# Shaping a minibinder for a DUF985 domain

Let's begin with a phenylalanine, an aromatic ring set midway along a largely hydrophobic β-strand. It is our landmark on the target, a DUF985 domain-containing protein.

Here is the target: MLTDLFPNKPQLAYNYLHSLDYTDDLHILVEGDSVDYYLFYDDGHVEHKILGHDYTAGEVPVITSPGTIASKALKLRHGKHGFAFIISVLTPEWSCDRCNIGAGQSFLDKYVGKEEWCTEEFLKELIGPNWKDNQIIHNQHAQ

And here is the 68-residue starting minibinder: MSSLLKKLRRLLRAARRIARAAKREYRRRRKKNPDSDETTVFQVVIPLDDDDDDGGDAYLIVEIYFRN

The two are predicted to dock like this:
Amino acid sequence: MLTDLFPNKPQLAYNYLHSLDYTDDLHILVEGDSVDYYLFYDDGHVEHKILGHDYTAGEVPVITSPGTIASKALKLRHGKHGFAFIISVLTPEWSCDRCNIGAGQSFLDKYVGKEEWCTEEFLKELIGPNWKDNQIIHNQHAQ
Amino acid sequence: MSSLLKKLRRLLRAARRIARAAKREYRRRRKKNPDSDETTVFQVVIPLDDDDDDGGDAYLIVEIYFRN
Repeated sequence: MLTDLFPNKPQLAYNYLHSLDYTDDLHILVEGDSVDYYLFYDDGHVEHKILGHDYTAGEVPVITSPGTIASKALKLRHGKHGFAFIISVLTPEWSCDRCNIGAGQSFLDKYVGKEEWCTEEFLKELIGPNWKDNQIIHNQHAQ
Repeated sequence: MSSLLKKLRRLLRAARRIARAAKREYRRRRKKNPDSDETTVFQVVIPLDDDDDDGGDAYLIVEIYFRN
């Protein structure tokens, strides 16, 4: 079963902050509730987009995130469907080893205040349980 | 164009079958643990390797996020 090769992501209303090295990522909403996307770029700018089909409300049907230079988090909106069915197209090839999960204090230092929604509290919410200490390498070798 | 359209149609049919199966599995899990307020994510990876062009390696990921 293909899902056994890629363990399920944490079962939350979020796909928590992550990035892909090298691989570009294109997301298409096929069916379901709209989804908030929060993108963070190496050059320091940020974006908030809504993946959805209500174009008069400013929702977009496709969202891209370039590999390496962008990080993103997704937050499922409340809606009548209770789900979001998303197709992701990844090029070049996808690999779990090239997926970077989480962030730490340097991410907060870089992005807090970049937009009105970029509060310390909200950025920590997008990181979720995947907070990274800046000096974890020495602890990993000691284990 | 016709070849690309046929490939997209097959991929969409496969994705819809996966979505139906994921919906059934989600409902089954909810019956077993109705108190959970976690979002369930089902993920399937489908390689899009097409040998008739110089295209790179591409992957399709079908993800379904269920909100509790």

Every rise, fall or standstill in binding that I describe was a computed estimate, and the structures were likewise modelled rather than measured. Each candidate was made by swapping binder residues in the running best, then compared with it.

## 1. Glu63Ser

Glu63 sat on the binder's second strand, its contacts unknown because the starting design could not be placed reliably. Variant Glu63Ser showed a predicted gain in affinity and became the running best.

Ser63 formed a backbone hydrogen bond with target Ile86. Glutamate has the same backbone, so presumably a small, neutral side chain made it easier for the strands to pair.

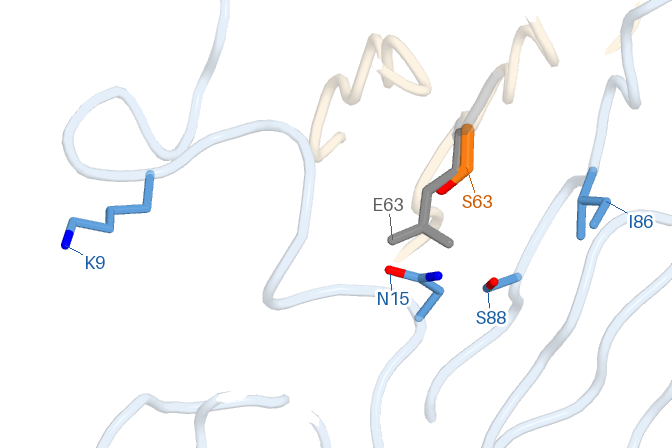
Glu63Ser, with the old side chain in gray, the new in orange, and target Lys9, Asn15, Ile86 and Ser88 in blue. Here and below, any dashes link polar atoms that lie close in one sampled model; the description keeps to bonds found in a majority of the models.

## 2. Arg16Ile, Glu25Met, Thr40Asn, Val62Ala

Val62, on the second strand, rested against our landmark, target Phe85. In the helix, Arg16 grazed target Val30 and Phe85, while binder Glu25 and Thr40 had no steady partners. The takeaway: predicted binding deteriorated, and the swaps were dropped.

No reliable pose emerged. Trimming Val62 may have weakened the hydrophobic packing, though it was not tested alone.

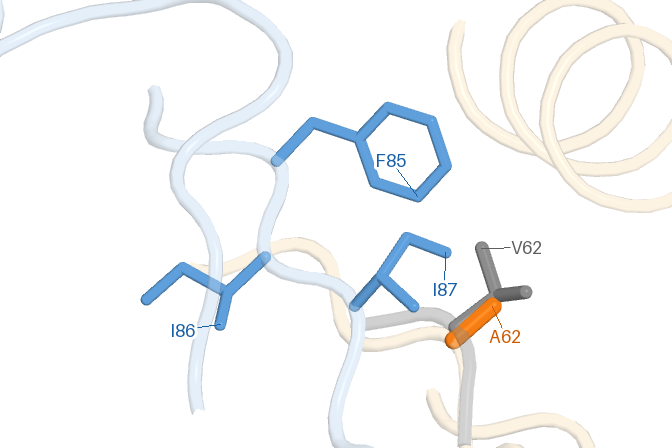
Val62Ala beside target Phe85, Ile86 and Ile87.

## 3. Arg29Leu

Arg29, in the helix, made no lasting contact with the target. Arg29Leu came out at roughly equal predicted affinity, so the running best stayed.

Leucine found no partner either. A salt bridge from binder Lys23 to target Glu31 disappeared, apparently at little cost.

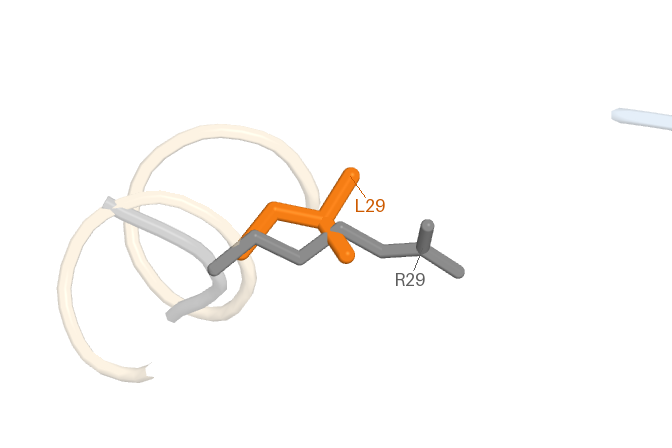
Arg29Leu, with the old binder overlaid on the new pose and no target residue near enough to draw.

## 4. Ala15Pro, Ser63Asp, Ile64Asn

Helix residue Ala15 brushed target Phe85 and Ile87. On the second strand, Ser63 paired with target Ile86, and Ile64 leaned on target Phe85. Under these swaps, interaction was predicted to be strongly disfavoured, and none was kept.

The binder had no dependable placement. Any of the three could be responsible: proline disrupts helices, aspartate restored a negative charge at 63, and asparagine made a hydrophobic contact polar.

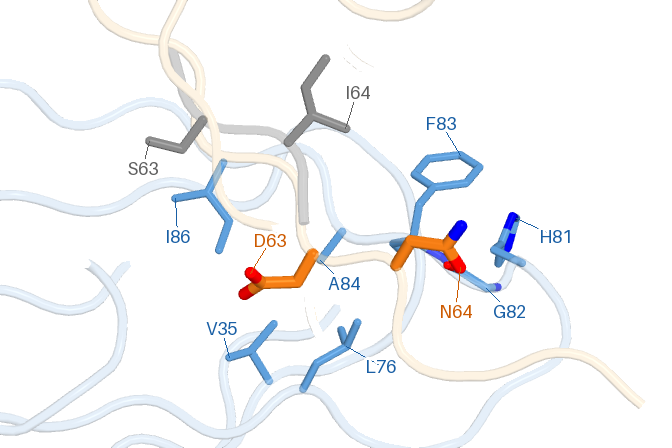
Ile64Asn and Ser63Asp, overlaid on the earlier pose near target Phe83, Ala84 and Ile86.

## 5. Ala19Val, Arg29His, Ile61Val

In the helix, Ala19 touched target Phe85 and Arg29 was free. Strand residue Ile61 paired with target Ser88 and lay against target Leu90. Set against the target, this variant gained predicted affinity and became the running best.

The pose shifted. Val19 reached target Phe83 as well as Phe85, His29 met target Pro10, and Val61 kept its predecessor's contacts. Binder Leu8 and Leu11 replaced Leu60 against target Ile87, and binder Leu12 found target Val30. A better-seated helix probably helped.

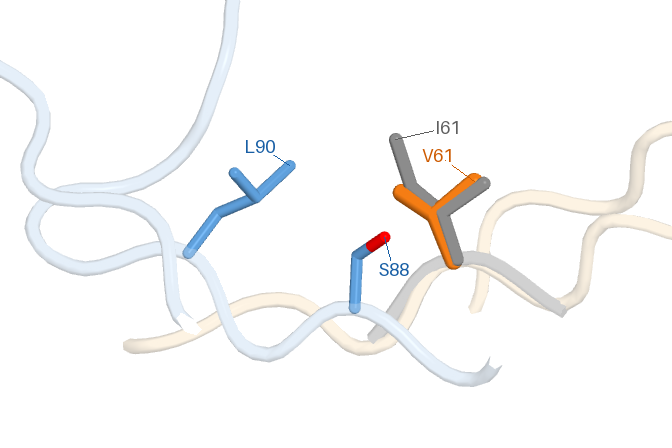
Ile61Val beside target Ser88 and Leu90.

## 6. Arg10Val, Glu38Pro, Asp57Ser, Tyr59Arg

Arg10 and Glu38 had no steady partners. Loop residue Asp57 bonded to the backbone of target Glu93, bringing like charges together. Tyr59, on the second strand, paired with target Leu90 and touched target Glu93 and Trp94. Here, modelled binding improved, and all four swaps were carried forward.

Ser57 kept the backbone bond without the charge. Arg59 made a salt bridge with target Glu93 and bonded to the backbone of target Trp94. Val10 stayed free and Pro38 skimmed target Tyr16, so better charge matching seems the likeliest explanation.

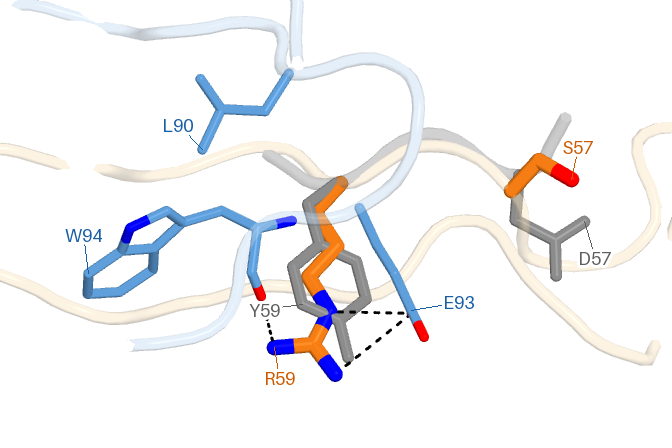
Tyr59Arg and Asp57Ser with target Leu90, Glu93 and Trp94.

## 7. His29Ile

His29 lay in the helix against target Pro10. His29Ile led to a large loss of predicted affinity, and histidine stayed.

Isoleucine only grazed target Asn8, and binder Ile18, Leu60 and Ile64 lost contact with target Leu5, Val89 and Phe6, respectively. The flat histidine ring may suit that proline, which neither arginine nor leucine had engaged earlier.

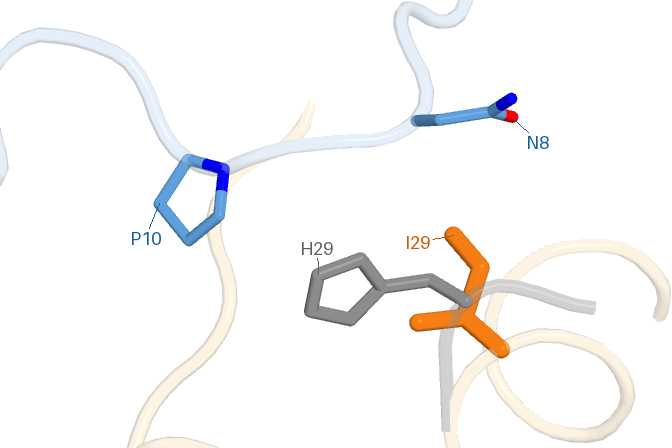
His29Ile near target Asn8 and Pro10.

## 8. Ala22Arg, Glu25Arg, Gln43Val, Ser57Trp

Helix residue Ala22 sat against target Phe6, which Glu25 also brushed. Gln43, on the first strand, touched target Gln11, and Ser57 bonded to target Glu93. With these swaps, the modelled interaction was heavily disfavoured, and the running best stood.

No convincing pose remained. Arginine may have been too bulky for alanine's place against target Phe6, but the four effects cannot be separated.

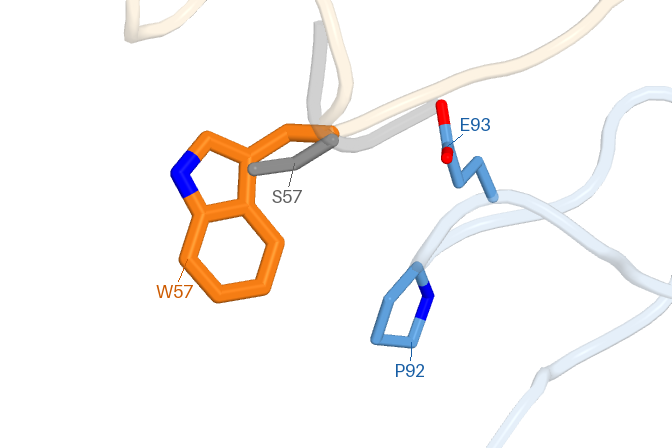
Ser57Trp beside target Pro92 and Glu93.

## 9. Phe42Tyr

Phe42, on the first strand, nestled against target Phe6 and Pro10. Variant Phe42Tyr showed a large loss in computed affinity and was discarded.

Tyrosine touched the same residues, so the contacts don't explain this. Perhaps its hydroxyl was costly to bury.

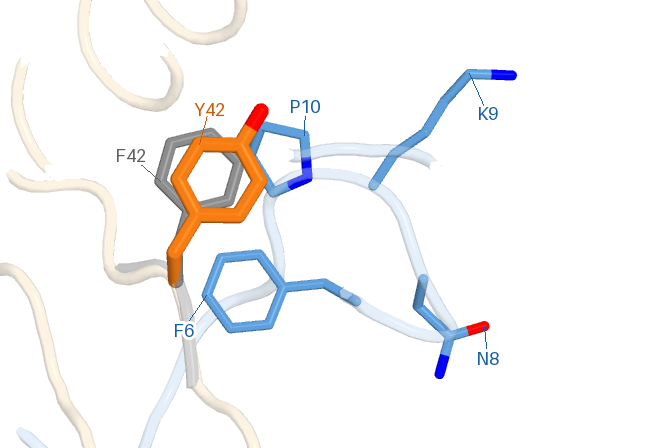
Phe42Tyr among target Phe6, Asn8, Lys9 and Pro10.

## 10. Leu11Ile, Glu25Arg, Ala58Phe

In the helix, Leu11 touched target Ile87 and Glu25 skimmed target Phe6 through Asn8. Loop residue Ala58 just reached target Leu90, Thr91 and Glu93. The upshot: predicted binding improved, giving a new running best.

Ile11 spanned target Leu2, Phe85 and Ile87. Arg25 lay along target Phe6 and bonded to its backbone, while Phe58 covered target Val89 and Thr91. Binder Ala21 also met target Thr3. The broader packing plausibly outweighed the losses, which included binder Ser57's backbone bond.

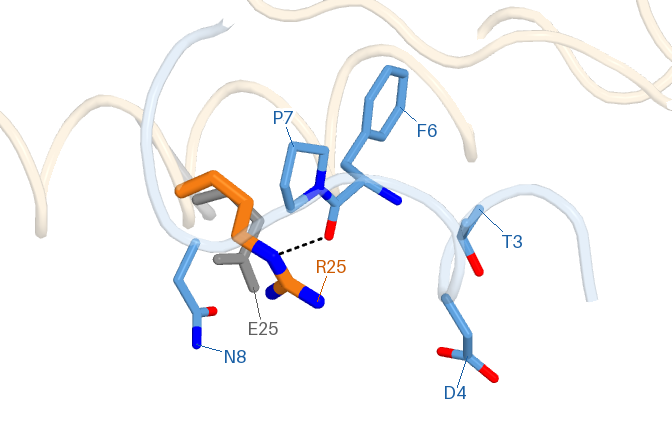
Glu25Arg with target Thr3, Phe6, Pro7 and Asn8.

## 11. Leu8Asn, Arg25Gln, Tyr65Arg

Helix residues Leu8 and Arg25 engaged target Ile87 and Phe6, respectively. Tyr65, on the second strand, paired with target Ala84 and rested on target Asn15, Leu74 and Ile86. This variant brought a steep fall in predicted affinity and was set aside.

Its position on the target became uncertain, possibly because polar or charged groups had replaced two side chains that covered hydrophobic surface.

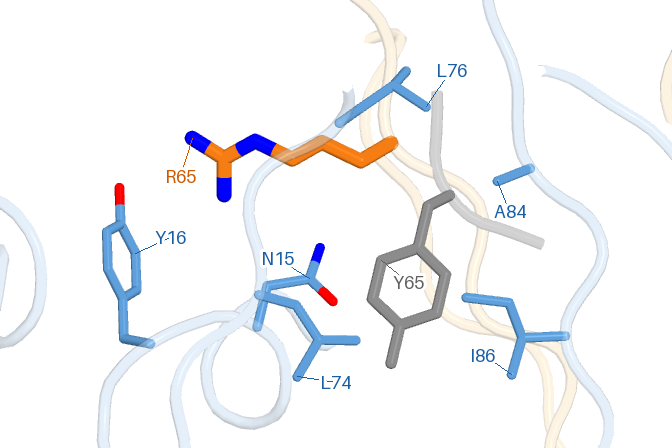
Tyr65Arg near target Asn15, Leu74, Ala84 and Ile86.

## 12. Ile11Glu, Ile18Val, Arg59Glu

Helix residues Ile11 and Ile18 both pressed on target Leu2 and Phe85, and Arg59 held its salt bridge with target Glu93. Under this variant, interaction was expected to be sharply disfavoured, so nothing was carried forward.

There was no trustworthy pose to inspect. One glutamate would have faced a hydrophobic patch and the other a like charge, and either could have hurt.

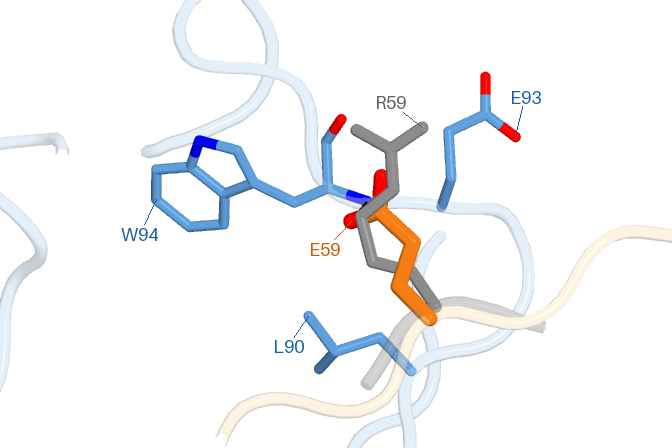
Arg59Glu beside target Leu90, Glu93 and Trp94.

## 13. Gln43Met, Phe58Ile, Arg59Gln

Gln43 touched target Gln11 and Tyr14, Phe58 covered target Val89 and Thr91, and Arg59 bridged to target Glu93. The variant showed essentially no change in predicted affinity and was not adopted.

Met43 kept the same partners, while Ile58 made only glancing contact. Gln59 lost the salt bridge but retained the backbone bonds and added a hydrogen bond to target Trp94. That suggests a positive charge at 59 was optional.

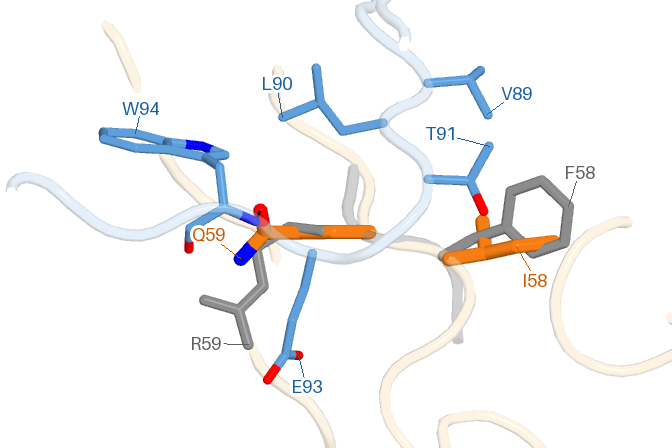
Arg59Gln and Phe58Ile with target Val89, Thr91, Glu93 and Trp94.

## 14. Ile11Leu, Ala21Arg, Gln43Val

Ile11 spanned target Leu2, Phe85 and Ile87, Ala21 met target Thr3, and Gln43 lay on target Gln11 and Tyr14. The takeaway here: modelled binding weakened, leaving the running best in place.

Leu11 held only target Ile87, Arg21 had no steady partner, and Val43 scarcely reached its neighbours. Thinner packing at all three positions probably added up.

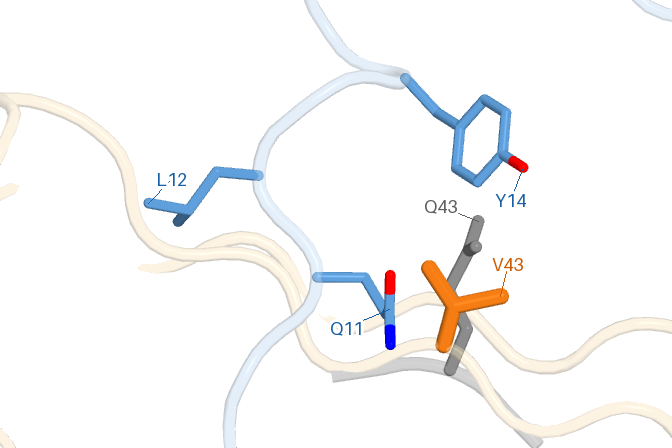
Gln43Val beside target Gln11, Leu12 and Tyr14.

## 15. Leu4Tyr, Ala21Tyr, Thr39Gln, Tyr65Gln

In the helix, Leu4 grazed target Val89 and Ala21 touched target Thr3. On the strands, Thr39 and Tyr65 shared target Asn15, with the tyrosine also covering target Leu74 and Ile86. The swaps produced a large predicted affinity loss and were dropped.

Tyr4 and Gln39 made only light contact, and Tyr21 moved onto target Phe6. Gln65 kept the backbone bond to target Ala84 but lost the ring's packing, hinting that strand pairing alone was insufficient there.

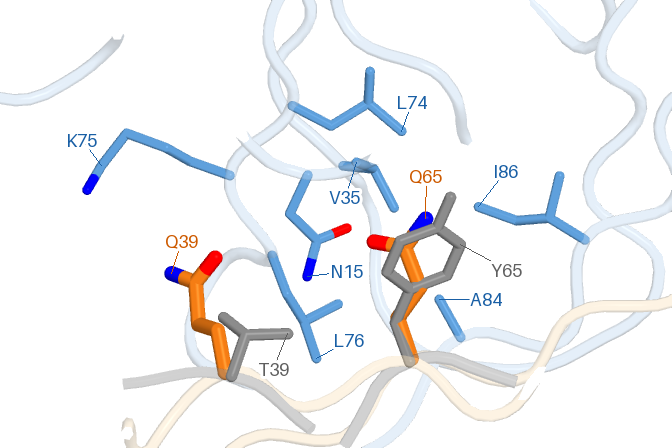
Tyr65Gln and Thr39Gln near target Asn15, Leu74, Ala84 and Ile86.

## 16. Val19Glu, Phe42Tyr, Gln43Val, Ile64Ala

Val19 and Ile64 both pressed on target Phe83 and Phe85, while Phe42 and Gln43 lined the target loop that includes Pro10 and Gln11. Interaction was computed to be strongly disfavoured, and the running best held.

The binder could not be placed reliably. Phe42Tyr had already been costly alone, and adding a charge and a gap beside the target's phenylalanines probably did not help.

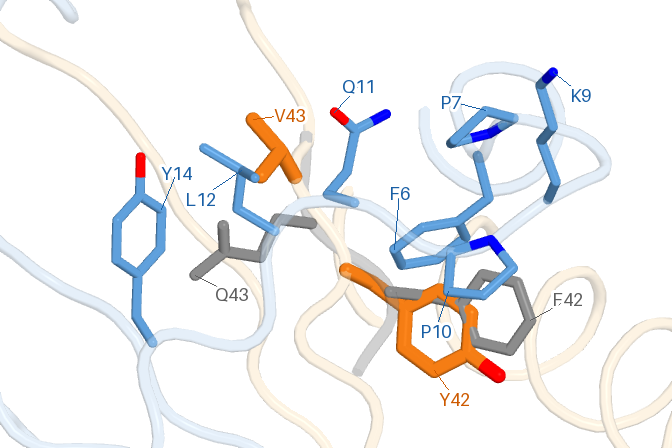
Phe42Tyr and Gln43Val, overlaid on the earlier pose near target Phe6, Pro10, Gln11 and Tyr14.

## 17. Ile11Leu, Leu12Arg, Arg25Glu, Phe58His

Along the helix, Ile11 touched target Leu2, Phe85 and Ile87, Leu12 met target Val30, and Arg25 bonded to target Phe6. Phe58 covered target Val89 and Thr91. This variant lost predicted affinity and was not kept.

Leu11 let go of target Phe85, Arg12 found no partner, and Glu25 lost the backbone bond. His58 hydrogen-bonded to target Thr91 but left target Val89. The new bond apparently could not repay those losses.

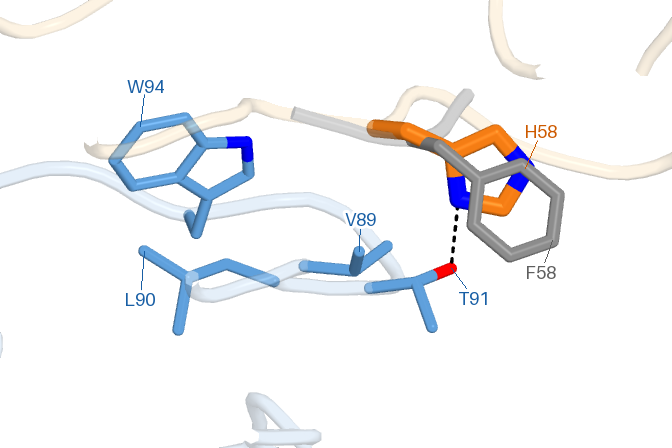
Phe58His with target Val89, Leu90, Thr91 and Trp94.

## 18. Arg25Tyr, Asp53Arg, Arg59Tyr, Tyr65Phe

Arg25 bonded to target Phe6, loop residue Asp53 was free, Arg59 bridged to target Glu93, and Tyr65 rested on target Asn15, Leu74 and Ile86. The upshot: predicted binding deteriorated greatly, and the swaps were discarded.

No reliable pose was available to explain why. Losing the arginines' polar bonds or the tyrosine's hydroxyl may have contributed.

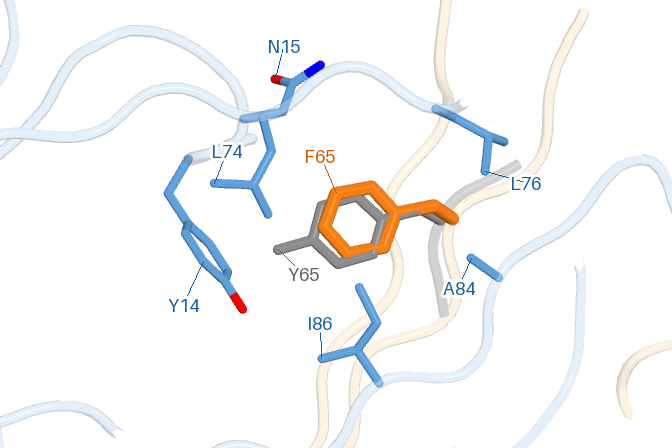
Tyr65Phe among target Tyr14, Asn15, Leu74 and Ile86.

## What this target wants from a binder

The overall best was candidate 10, which inherited the swaps of candidates 1, 5 and 6. It was predicted to bind far better than the start, with a confidently modelled interface.

Here is its sequence: MSSLLKKLRVILRAARRIVRAAKRRYRRHRKKNPDSDPTTVFQVVIPLDDDDDDGGSFRLVVSIYFRN

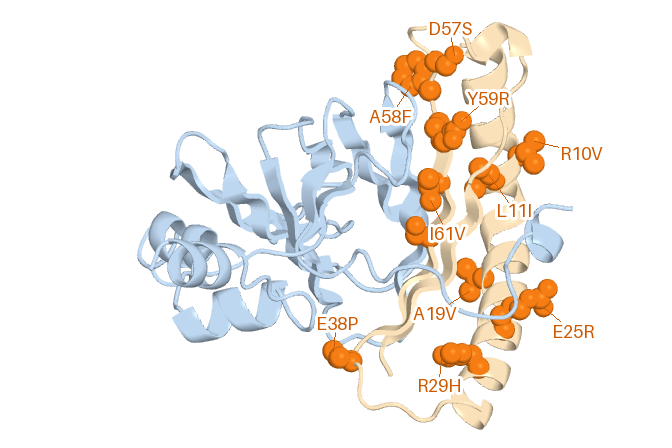
The final complex, with the target pale blue, the binder pale orange and side chains that differ from the start as orange spheres.

So what did the predictions favour? First came strand pairing. Binder positions 59, 61, 63, 65 and 67 made backbone bonds along the target from Leu90 to Gly82, with a small, neutral serine preferred at 63.

Next came hydrophobic cover for target Phe85 and the nearby Phe6, Phe83 and Ile87. Binder Leu8, Ile11, Ile18 and Val19 supplied it from the helix, alongside small alanines at 15 and 22, while Phe42, Val62 and Ile64 supplied it from the strands.

Around that core, the predictions favoured rings at binder His29, Phe58 and Tyr65, and an arginine at 25 reaching the target's backbone. At 59, facing target Glu93, arginine or glutamine both appeared workable.

The clearest things to avoid, because they were isolated, were glutamate at 63, isoleucine at 29 and tyrosine at 42. With less certainty, since the swaps came in groups, the predictions also argued against shrinking or charging the hydrophobic core, replacing binder Tyr65, or setting an acid beside target Glu93.